Editing a nanobody against a Streptomyces DUF6924 domain-containing protein

Target sequence: MDAALVVRTDYGHEPIWRAIVTELTQPWGEDDERAALVHIVDDPAWSDATVEEIRAAAQAGDRTVFLVDSTAIRHSHFAMLAVDLDTTEETIPGQGTFRLEPAAVQEVHMQRFIDNVSFTDYIDQAARDPDNIVWSPY

Starting nanobody, numbered sequentially along the chain: QVQLVESGGGLVQPGGSLRLSCVDSRSTLGMATNNWYRQAPGKERELVAALKPLGRAKYADSVKGRFTISRDNAKNTVYLQMRDLKPEDTAVYYCNLAKLRSGGDDPWGQGTQVTVSS

The predicted pose of the binder on its target:
Amino acid sequence: MDAALVVRTDYGHEPIWRAIVTELTQPWGEDDERAALVHIVDDPAWSDATVEEIRAAAQAGDRTVFLVDSTAIRHSHFAMLAVDLDTTEETIPGQGTFRLEPAAVQEVHMQRFIDNVSFTDYIDQAARDPDNIVWSPY
Amino acid sequence: QVQLVESGGGLVQPGGSLRLSCVDSRSTLGMATNNWYRQAPGKERELVAALKPLGRAKYADSVKGRFTISRDNAKNTVYLQMRDLKPEDTAVYYCNLAKLRSGGDDPWGQGTQVTVSS
Repeated sequence: MDAALVVRTDYGHEPIWRAIVTELTQPWGEDDERAALVHIVDDPAWSDATVEEIRAAAQAGDRTVFLVDSTAIRHSHFAMLAVDLDTTEETIPGQGTFRLEPAAVQEVHMQRFIDNVSFTDYIDQAARDPDNIVWSPY
Repeated sequence: QVQLVESGGGLVQPGGSLRLSCVDSRSTLGMATNNWYRQAPGKERELVAALKPLGRAKYADSVKGRFTISRDNAKNTVYLQMRDLKPEDTAVYYCNLAKLRSGGDDPWGQGTQVTVSS
């Protein structure tokens, strides 16, 4: 399983960014038995990149990318944006995304990698949540 | 192998114009953000302009309104049009590609010198 791809697109709030990175790099799973496996893109060239620009830069084999954008920085739970990278031509700008807390990134990445939970199932899960995000199941 | 070649630099008077070119023979421009950086003597390299994969441009505040980044995909070329040049724009200018997953071995090119002298 390739590392979860995390892209920083907001570059104005360094302390909050570092707090999110700390959460992303924590062990995960039921008893924190899994080491974090993340590939973090912290390069100002991606400042303010849109979902469509990120999709255009994606390479084969990546199914989901996780963005730390301006919304995540301001969010009370630092909810990041998960972006569907599967190559369906049916993706409409602004669709194929859902919000998730940083602690959920590894689980979502794994479930998408093994094809156990569909991206649409996560969208529906977020829509049913009172805060409209996907939470870590642990 | 190095595939990015910068050109178009030179000596100009303040208020002058130059157009820099960056040629990439590998045709990878659409999967990356195309960037121009510059480095003045004794200073750190700084981002000057970035052209995102779908053509949206971002600029450093110090050059906004004076510099324009553009791309010609048919020629595999990224341009930096510089106008109203100032002595503080004197630097070696480099182009590069920012990718989401690094391939590891895309070194910086040689750069092209821009000198703005009064």

All structures and binding outcomes here are computational predictions, and none has been measured.

In the starting binder, our first incumbent, Thr33 touches target Ala45 and Trp46, while Leu100 nestles among target Leu5, Val7, Trp46, Ile54 and Ala57. Does p.Thr33Leu/p.Leu100Asn gain or lose affinity?

Prediction: It loses much of its modelled affinity, and no reliable complex emerges. Polar asparagine probably suits that hydrophobic patch poorly, though the larger Leu33 may contribute.

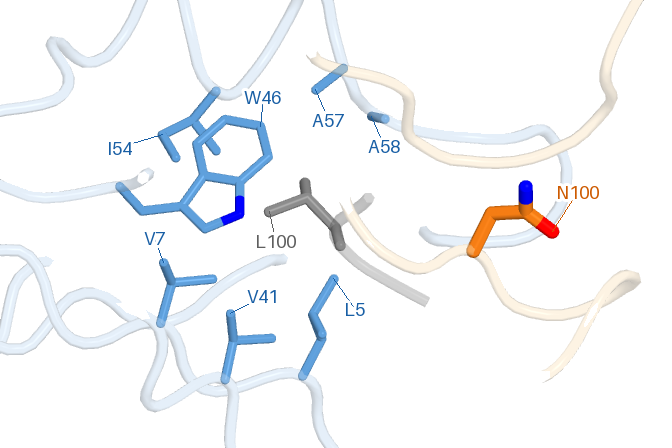
The p.Leu100Asn edit overlaid on the earlier pose near target Leu5, Val7 and Trp46, with the old side chain gray, the new orange and target residues blue. Only one of the repeated predictions is pictured each time, with dashes for its possible hydrogen bonds; the text follows the consensus of the predictions, so the two can differ.

Binder Lys99, beside Leu100 in CDR3, only grazes target Trp46. Does p.Lys99Leu/p.Leu100Tyr make the nanobody bind better?

Prediction: No, computed binding is far worse, with no dependable pose. One possibility is that the hydrophobic patch cannot accommodate tyrosine's hydroxyl.

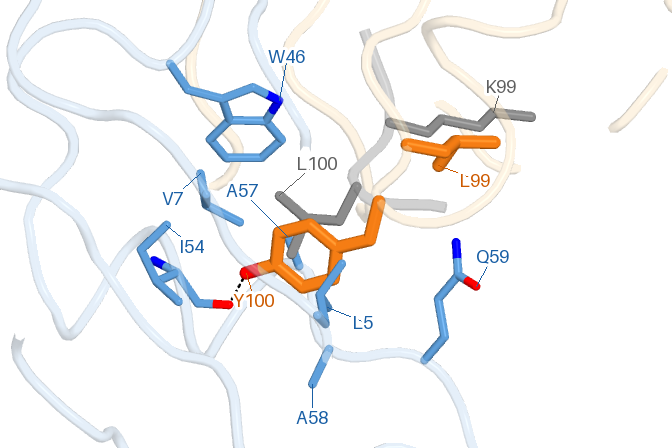
The p.Lys99Leu/p.Leu100Tyr edits near target Leu5, Trp46 and Gln59.

In CDR2, Lys52 hydrogen-bonds to the target backbone at Ala45 and Ser47 and lies against Trp46, Ala49 and Glu53. Binder Arg56 bonds to target Asp48's backbone and forms a salt bridge with Glu53. Should p.Lys52Thr/p.Arg56Trp leave binding intact or change it?

Prediction: Expect a change for the worse. The mutant's placement is uncertain, but removing two positive charges beside acidic target residues is a plausible cost.

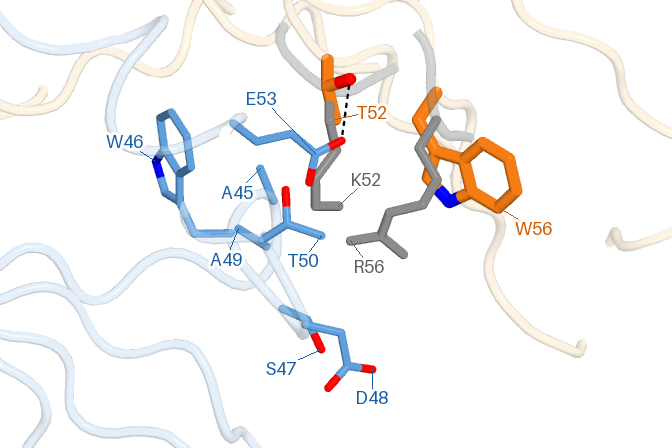
The p.Lys52Thr/p.Arg56Trp edits near target Trp46, Asp48 and Glu53.

Binder Met31, in CDR1, rests on target Gln59, and binder Lys58, in CDR2, pairs with target Asp48. Following p.Met31Ile/p.Lys58Asn, how does binding compare with the incumbent's?

Prediction: The mutant is expected to bind better and becomes the incumbent. Ile31 meets target Ala57, while Asn58 brushes target Ser47. The lost salt bridge appears dispensable, and the new nonpolar contact may help.

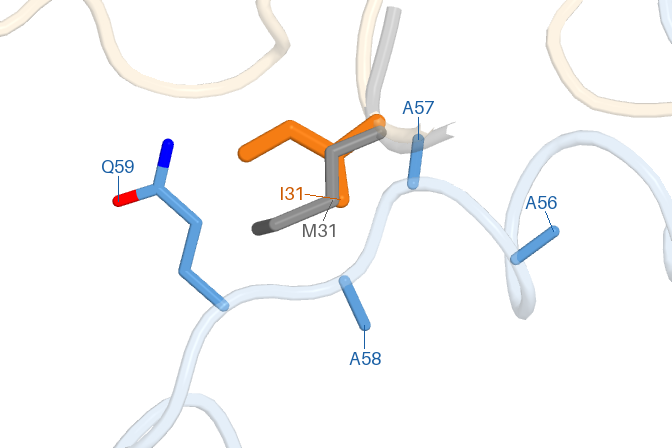
The p.Met31Ile edit near target Ala57 and Gln59.

Binder Lys99 now skims target Trp46 and Gln59, and Asp106, also in CDR3, has no steady partner. How is binding affected by p.Lys99Leu/p.Asp106Asn?

Prediction: Modelled binding hardly moves, so the incumbent stays. Leu99 grazes target Trp46 and Asn106 remains unengaged. This tolerance suggests that tyrosine was the problem when Leu99 appeared earlier.

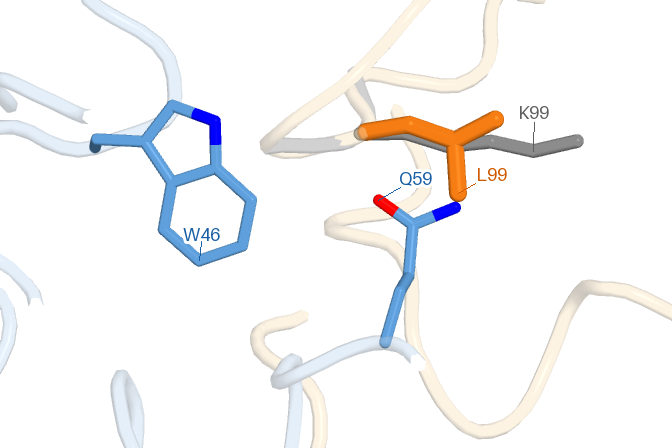
The p.Lys99Leu edit near target Trp46 and Gln59.

Binder Thr28 and Gly103 make no lasting contact, Lys99 is peripheral, and Thr33 sits against target Ala45 and Trp46. Is p.Thr28Ile/p.Thr33Ala/p.Lys99Leu/p.Gly103Pro an improvement?

Prediction: Yes, a computed improvement, and all four edits carry forward. Ala33 keeps both partners, Leu99 brushes target Val41, Ile28 and Pro103 stay unengaged, and binder Ala50 gains contact with target Ala45. A smaller residue 33 might allow closer seating, or proline might stiffen CDR3, but neither effect is isolated.

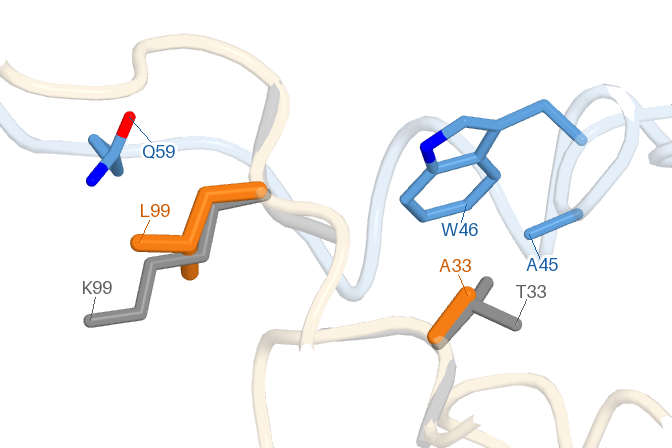
The p.Thr33Ala/p.Lys99Leu edits near target Ala45, Trp46 and Gln59.

Binder Asn35 grazes target Ala45, Leu54 lies along target Glu52, Glu53 and Ala56, and Ala98 touches target Asp43 and Trp46. Binder Arg101 contacts target Ala3, Leu5 and Gln59 and forms a salt bridge with Asp62. Does p.Asn35Phe/p.Leu54Glu/p.Ala98Leu/p.Arg101Leu gain or lose affinity?

Prediction: Expected affinity falls sharply, leaving no credible pose. Crowding, a glutamate facing target acids and the missing salt bridge could all contribute.

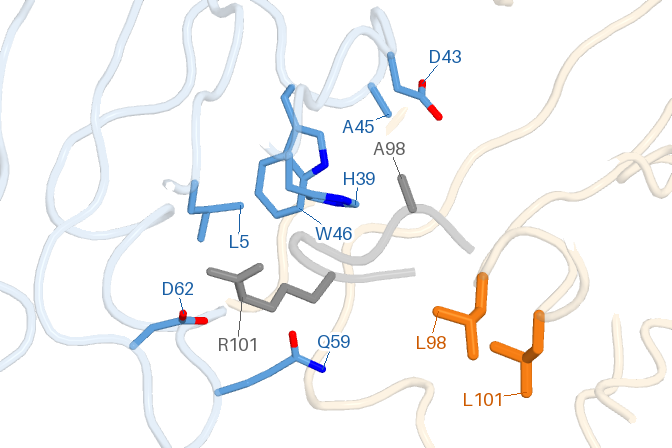
The p.Ala98Leu/p.Arg101Leu edits overlaid on the earlier pose near target Asp43, Trp46 and Asp62.

Binder Lys52 still bonds to the target backbone at Ala45 and Ser47, and binder Leu100 occupies the hydrophobic patch. Does p.Lys52Leu/p.Leu100Phe make binding better?

Prediction: Yes, modelled binding goes up, making this the incumbent. Leu52 gives up those bonds but still touches target Trp46, Ala49 and Glu53. Phe100 keeps leucine's contacts, reaches target Val41 and adds a backbone hydrogen bond to target Gln59. Fuller packing plausibly outweighs the losses, although the two edits cannot be separated.

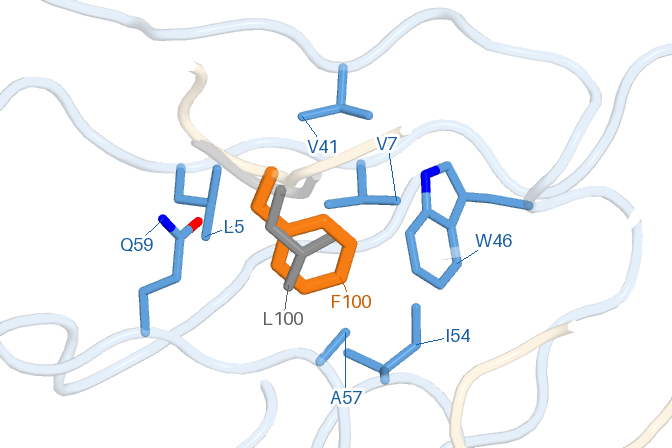
The p.Leu100Phe edit near target Leu5, Val7, Val41 and Trp46.

Binder Arg56 retains its hold on target Glu53 and the backbone of Asp48. Should p.Arg56Gly leave binding intact or change it?

Prediction: Expect a large change for the worse, with no trustworthy pose. This lone edit shows that arginine matters here, probably through its salt bridge and hydrogen bond, though glycine may also loosen CDR2.

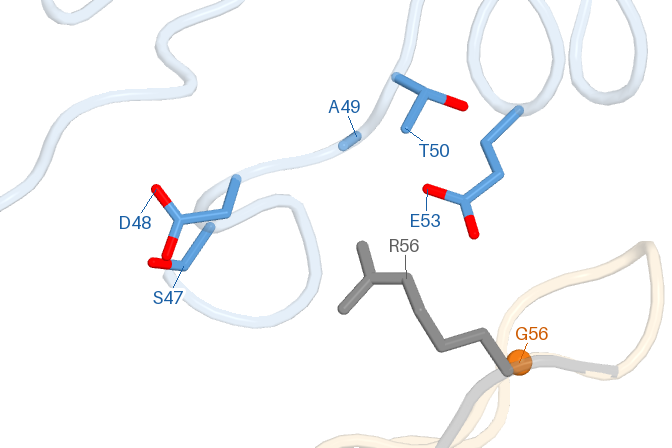
The p.Arg56Gly edit overlaid on the earlier pose near target Asp48 and Glu53.

Binder Asp105, in CDR3, has no stable target contact. Following p.Asp105Gly, how does the mutant compare with the incumbent?

Prediction: It is computed to bind better and takes over. Gly105 is likewise unengaged, but binder Arg101 regains packing against target Asp62, while binder Asp106 approaches the like-charged target Asp43. Direct contacts do not explain the gain; loop freedom or less negative charge near an acidic target might.

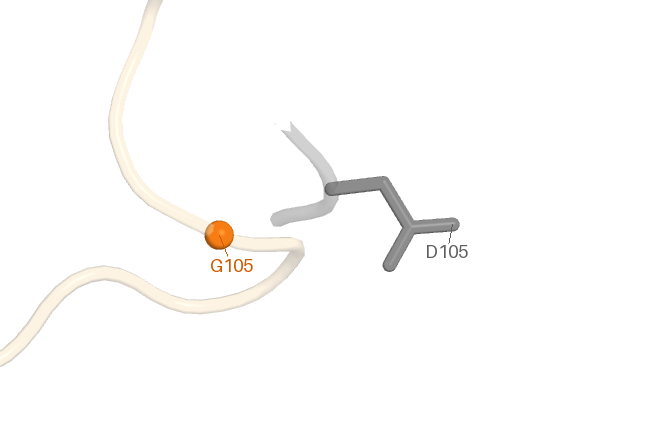
The p.Asp105Gly edit, with no target residue close enough to draw.

Binder Leu52 now touches target Ala49 and Glu53, and binder Phe100 fills the patch around target Trp46. How is binding affected by p.Leu52Met/p.Phe100His?

Prediction: Computed binding suffers badly, and the mutant cannot be placed reliably. Histidine's polarity is the likelier cause, echoing asparagine and tyrosine, though methionine may share the blame.

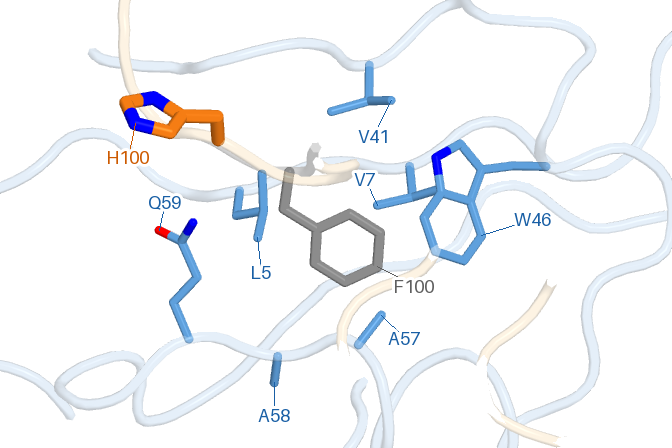
The p.Phe100His edit near target Leu5, Val7 and Trp46.

Binder Leu54 lies on the target helix at Glu52, Glu53 and Ala56, while binder Leu99 just reaches target Val41. Is p.Leu54His/p.Leu99Ile an improvement?

Prediction: No, it is a large step backward in predicted binding. His54 loses target Glu52, Ile99 grazes target Gln59, and binder Arg56 adds a bond to target Ser47's backbone. Poorer helix packing may matter, but these small shifts hardly explain such a drop.

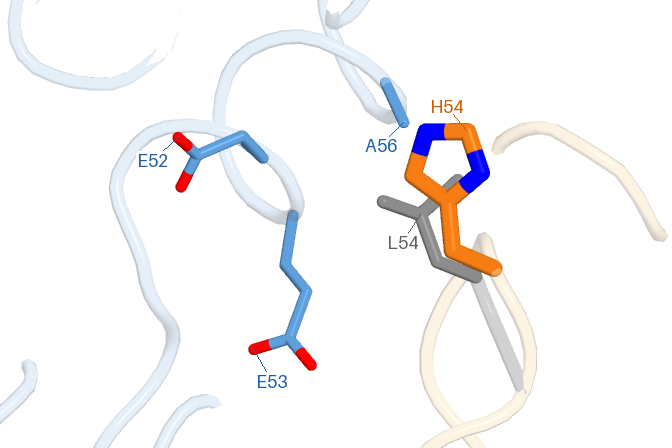
The p.Leu54His edit near target Glu52, Glu53 and Ala56.

Binder Ala33 rests on target Trp46, and binder Leu52 on target Ala49 and Glu53. Does p.Ala33Ile/p.Leu52Phe gain or lose affinity?

Prediction: It loses modelled affinity. Both positions keep their partners and Ile33 adds target Ala45, but binder Tyr37, Leu47 and Ala50 lose target Asp43, Pro44 and Ala45, respectively. The extra bulk may prop that side of the interface open.

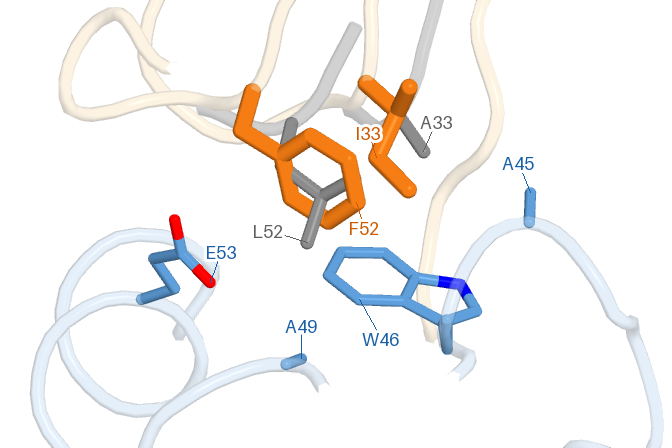
The p.Ala33Ile/p.Leu52Phe edits near target Ala45, Trp46, Ala49 and Glu53.

Binder Leu52 meets target Ala49 and Glu53, and Phe100's target partners include Ile54. Does p.Leu52Tyr/p.Phe100Leu make binding better?

Prediction: No, expected binding is far worse. Tyr52 bonds to the target backbone at Ala45 and Ser47, but binder Asn58 loses its own bond to Ser47, and Leu100 falls short of target Ile54. The new bonds apparently cannot offset a less filled patch or added bulk at 52.

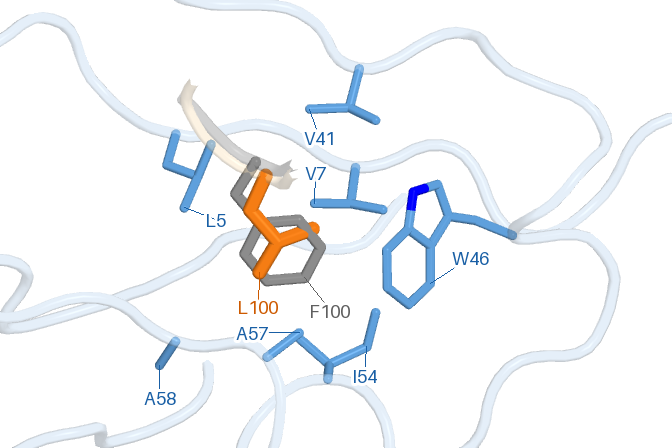
The p.Phe100Leu edit near target Leu5, Trp46 and Ile54.

Binder Ala33 touches target Trp46, Leu54 lines the target helix, and Arg56 and Arg101 pair with target Glu53 and Asp62. Should p.Ala33Val/p.Leu54Pro/p.Arg56Ile/p.Arg101Ser leave binding intact or change it?

Prediction: Expect it to become much worse, without a convincing pose. Removing both salt bridges is a likely cause, and proline may distort CDR2.

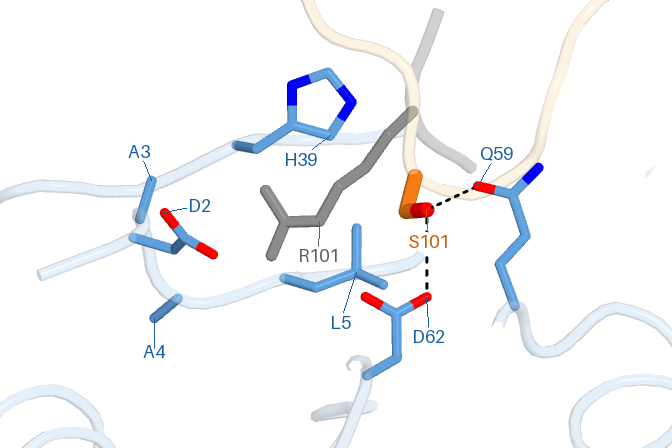
The p.Arg101Ser edit near target Ala3, Gln59 and Asp62.

Binder Gly30 lightly touches target Ala56, and binder Asn58 bonds to target Ser47's backbone. Following p.Gly30Leu/p.Asn58Gln, how does binding compare?

Prediction: The mutant is computed to bind comparably, so the incumbent stays. Leu30 finds no steady partner, Gln58 adds a bond to target Ala45's backbone, and binder Arg56 loses packing against target Glu53. These changes may cancel.

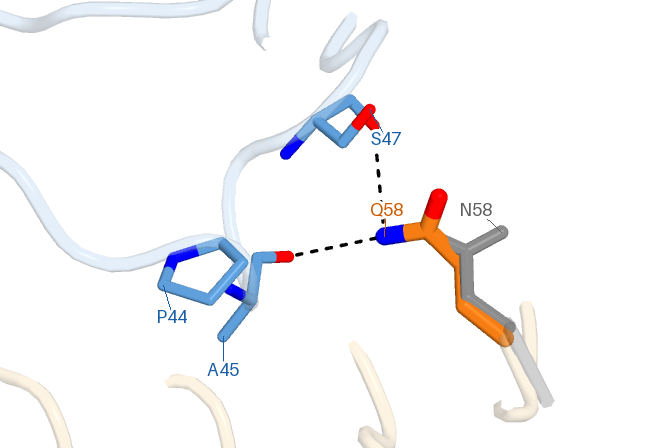
The p.Asn58Gln edit near target Pro44, Ala45 and Ser47.

The best design overall, predicted to bind far better than the start, carries p.Thr28Ile/p.Met31Ile/p.Thr33Ala/p.Lys52Leu/p.Lys58Asn/p.Lys99Leu/p.Leu100Phe/p.Gly103Pro/p.Asp105Gly.

Its sequence: QVQLVESGGGLVQPGGSLRLSCVDSRSILGIAANNWYRQAPGKERELVAALLPLGRANYADSVKGRFTISRDNAKNTVYLQMRDLKPEDTAVYYCNLALFRSPGGDPWGQGTQVTVSS

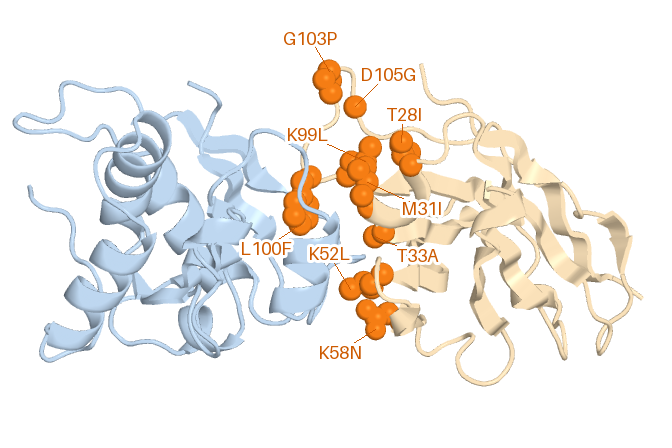
The whole final complex, with the target pale blue, the binder pale orange and side chains that differ from the start as orange spheres.

Against this target, the predictions favor a large nonpolar side chain at binder position 100, with phenylalanine covering target Leu5, Val7, Trp46, Ile54 and Ala57. They favor arginine at 56 for target Glu53 and Asp48 and, less certainly, at 101 for target Asp62. Leucines at 52 and 54 suit the target helix, while a small residue at 33 may let framework Tyr37 and Leu47 reach the neighbouring target loop. Position 58 accepts a neutral amide, and glycine beats aspartate at 105.

The predictions discourage polar groups at 100, aromatic bulk at 52, replacing Leu54 and removing either arginine. Only the preferences at 56 and 105 rest on single edits; the others are inferred from combinations.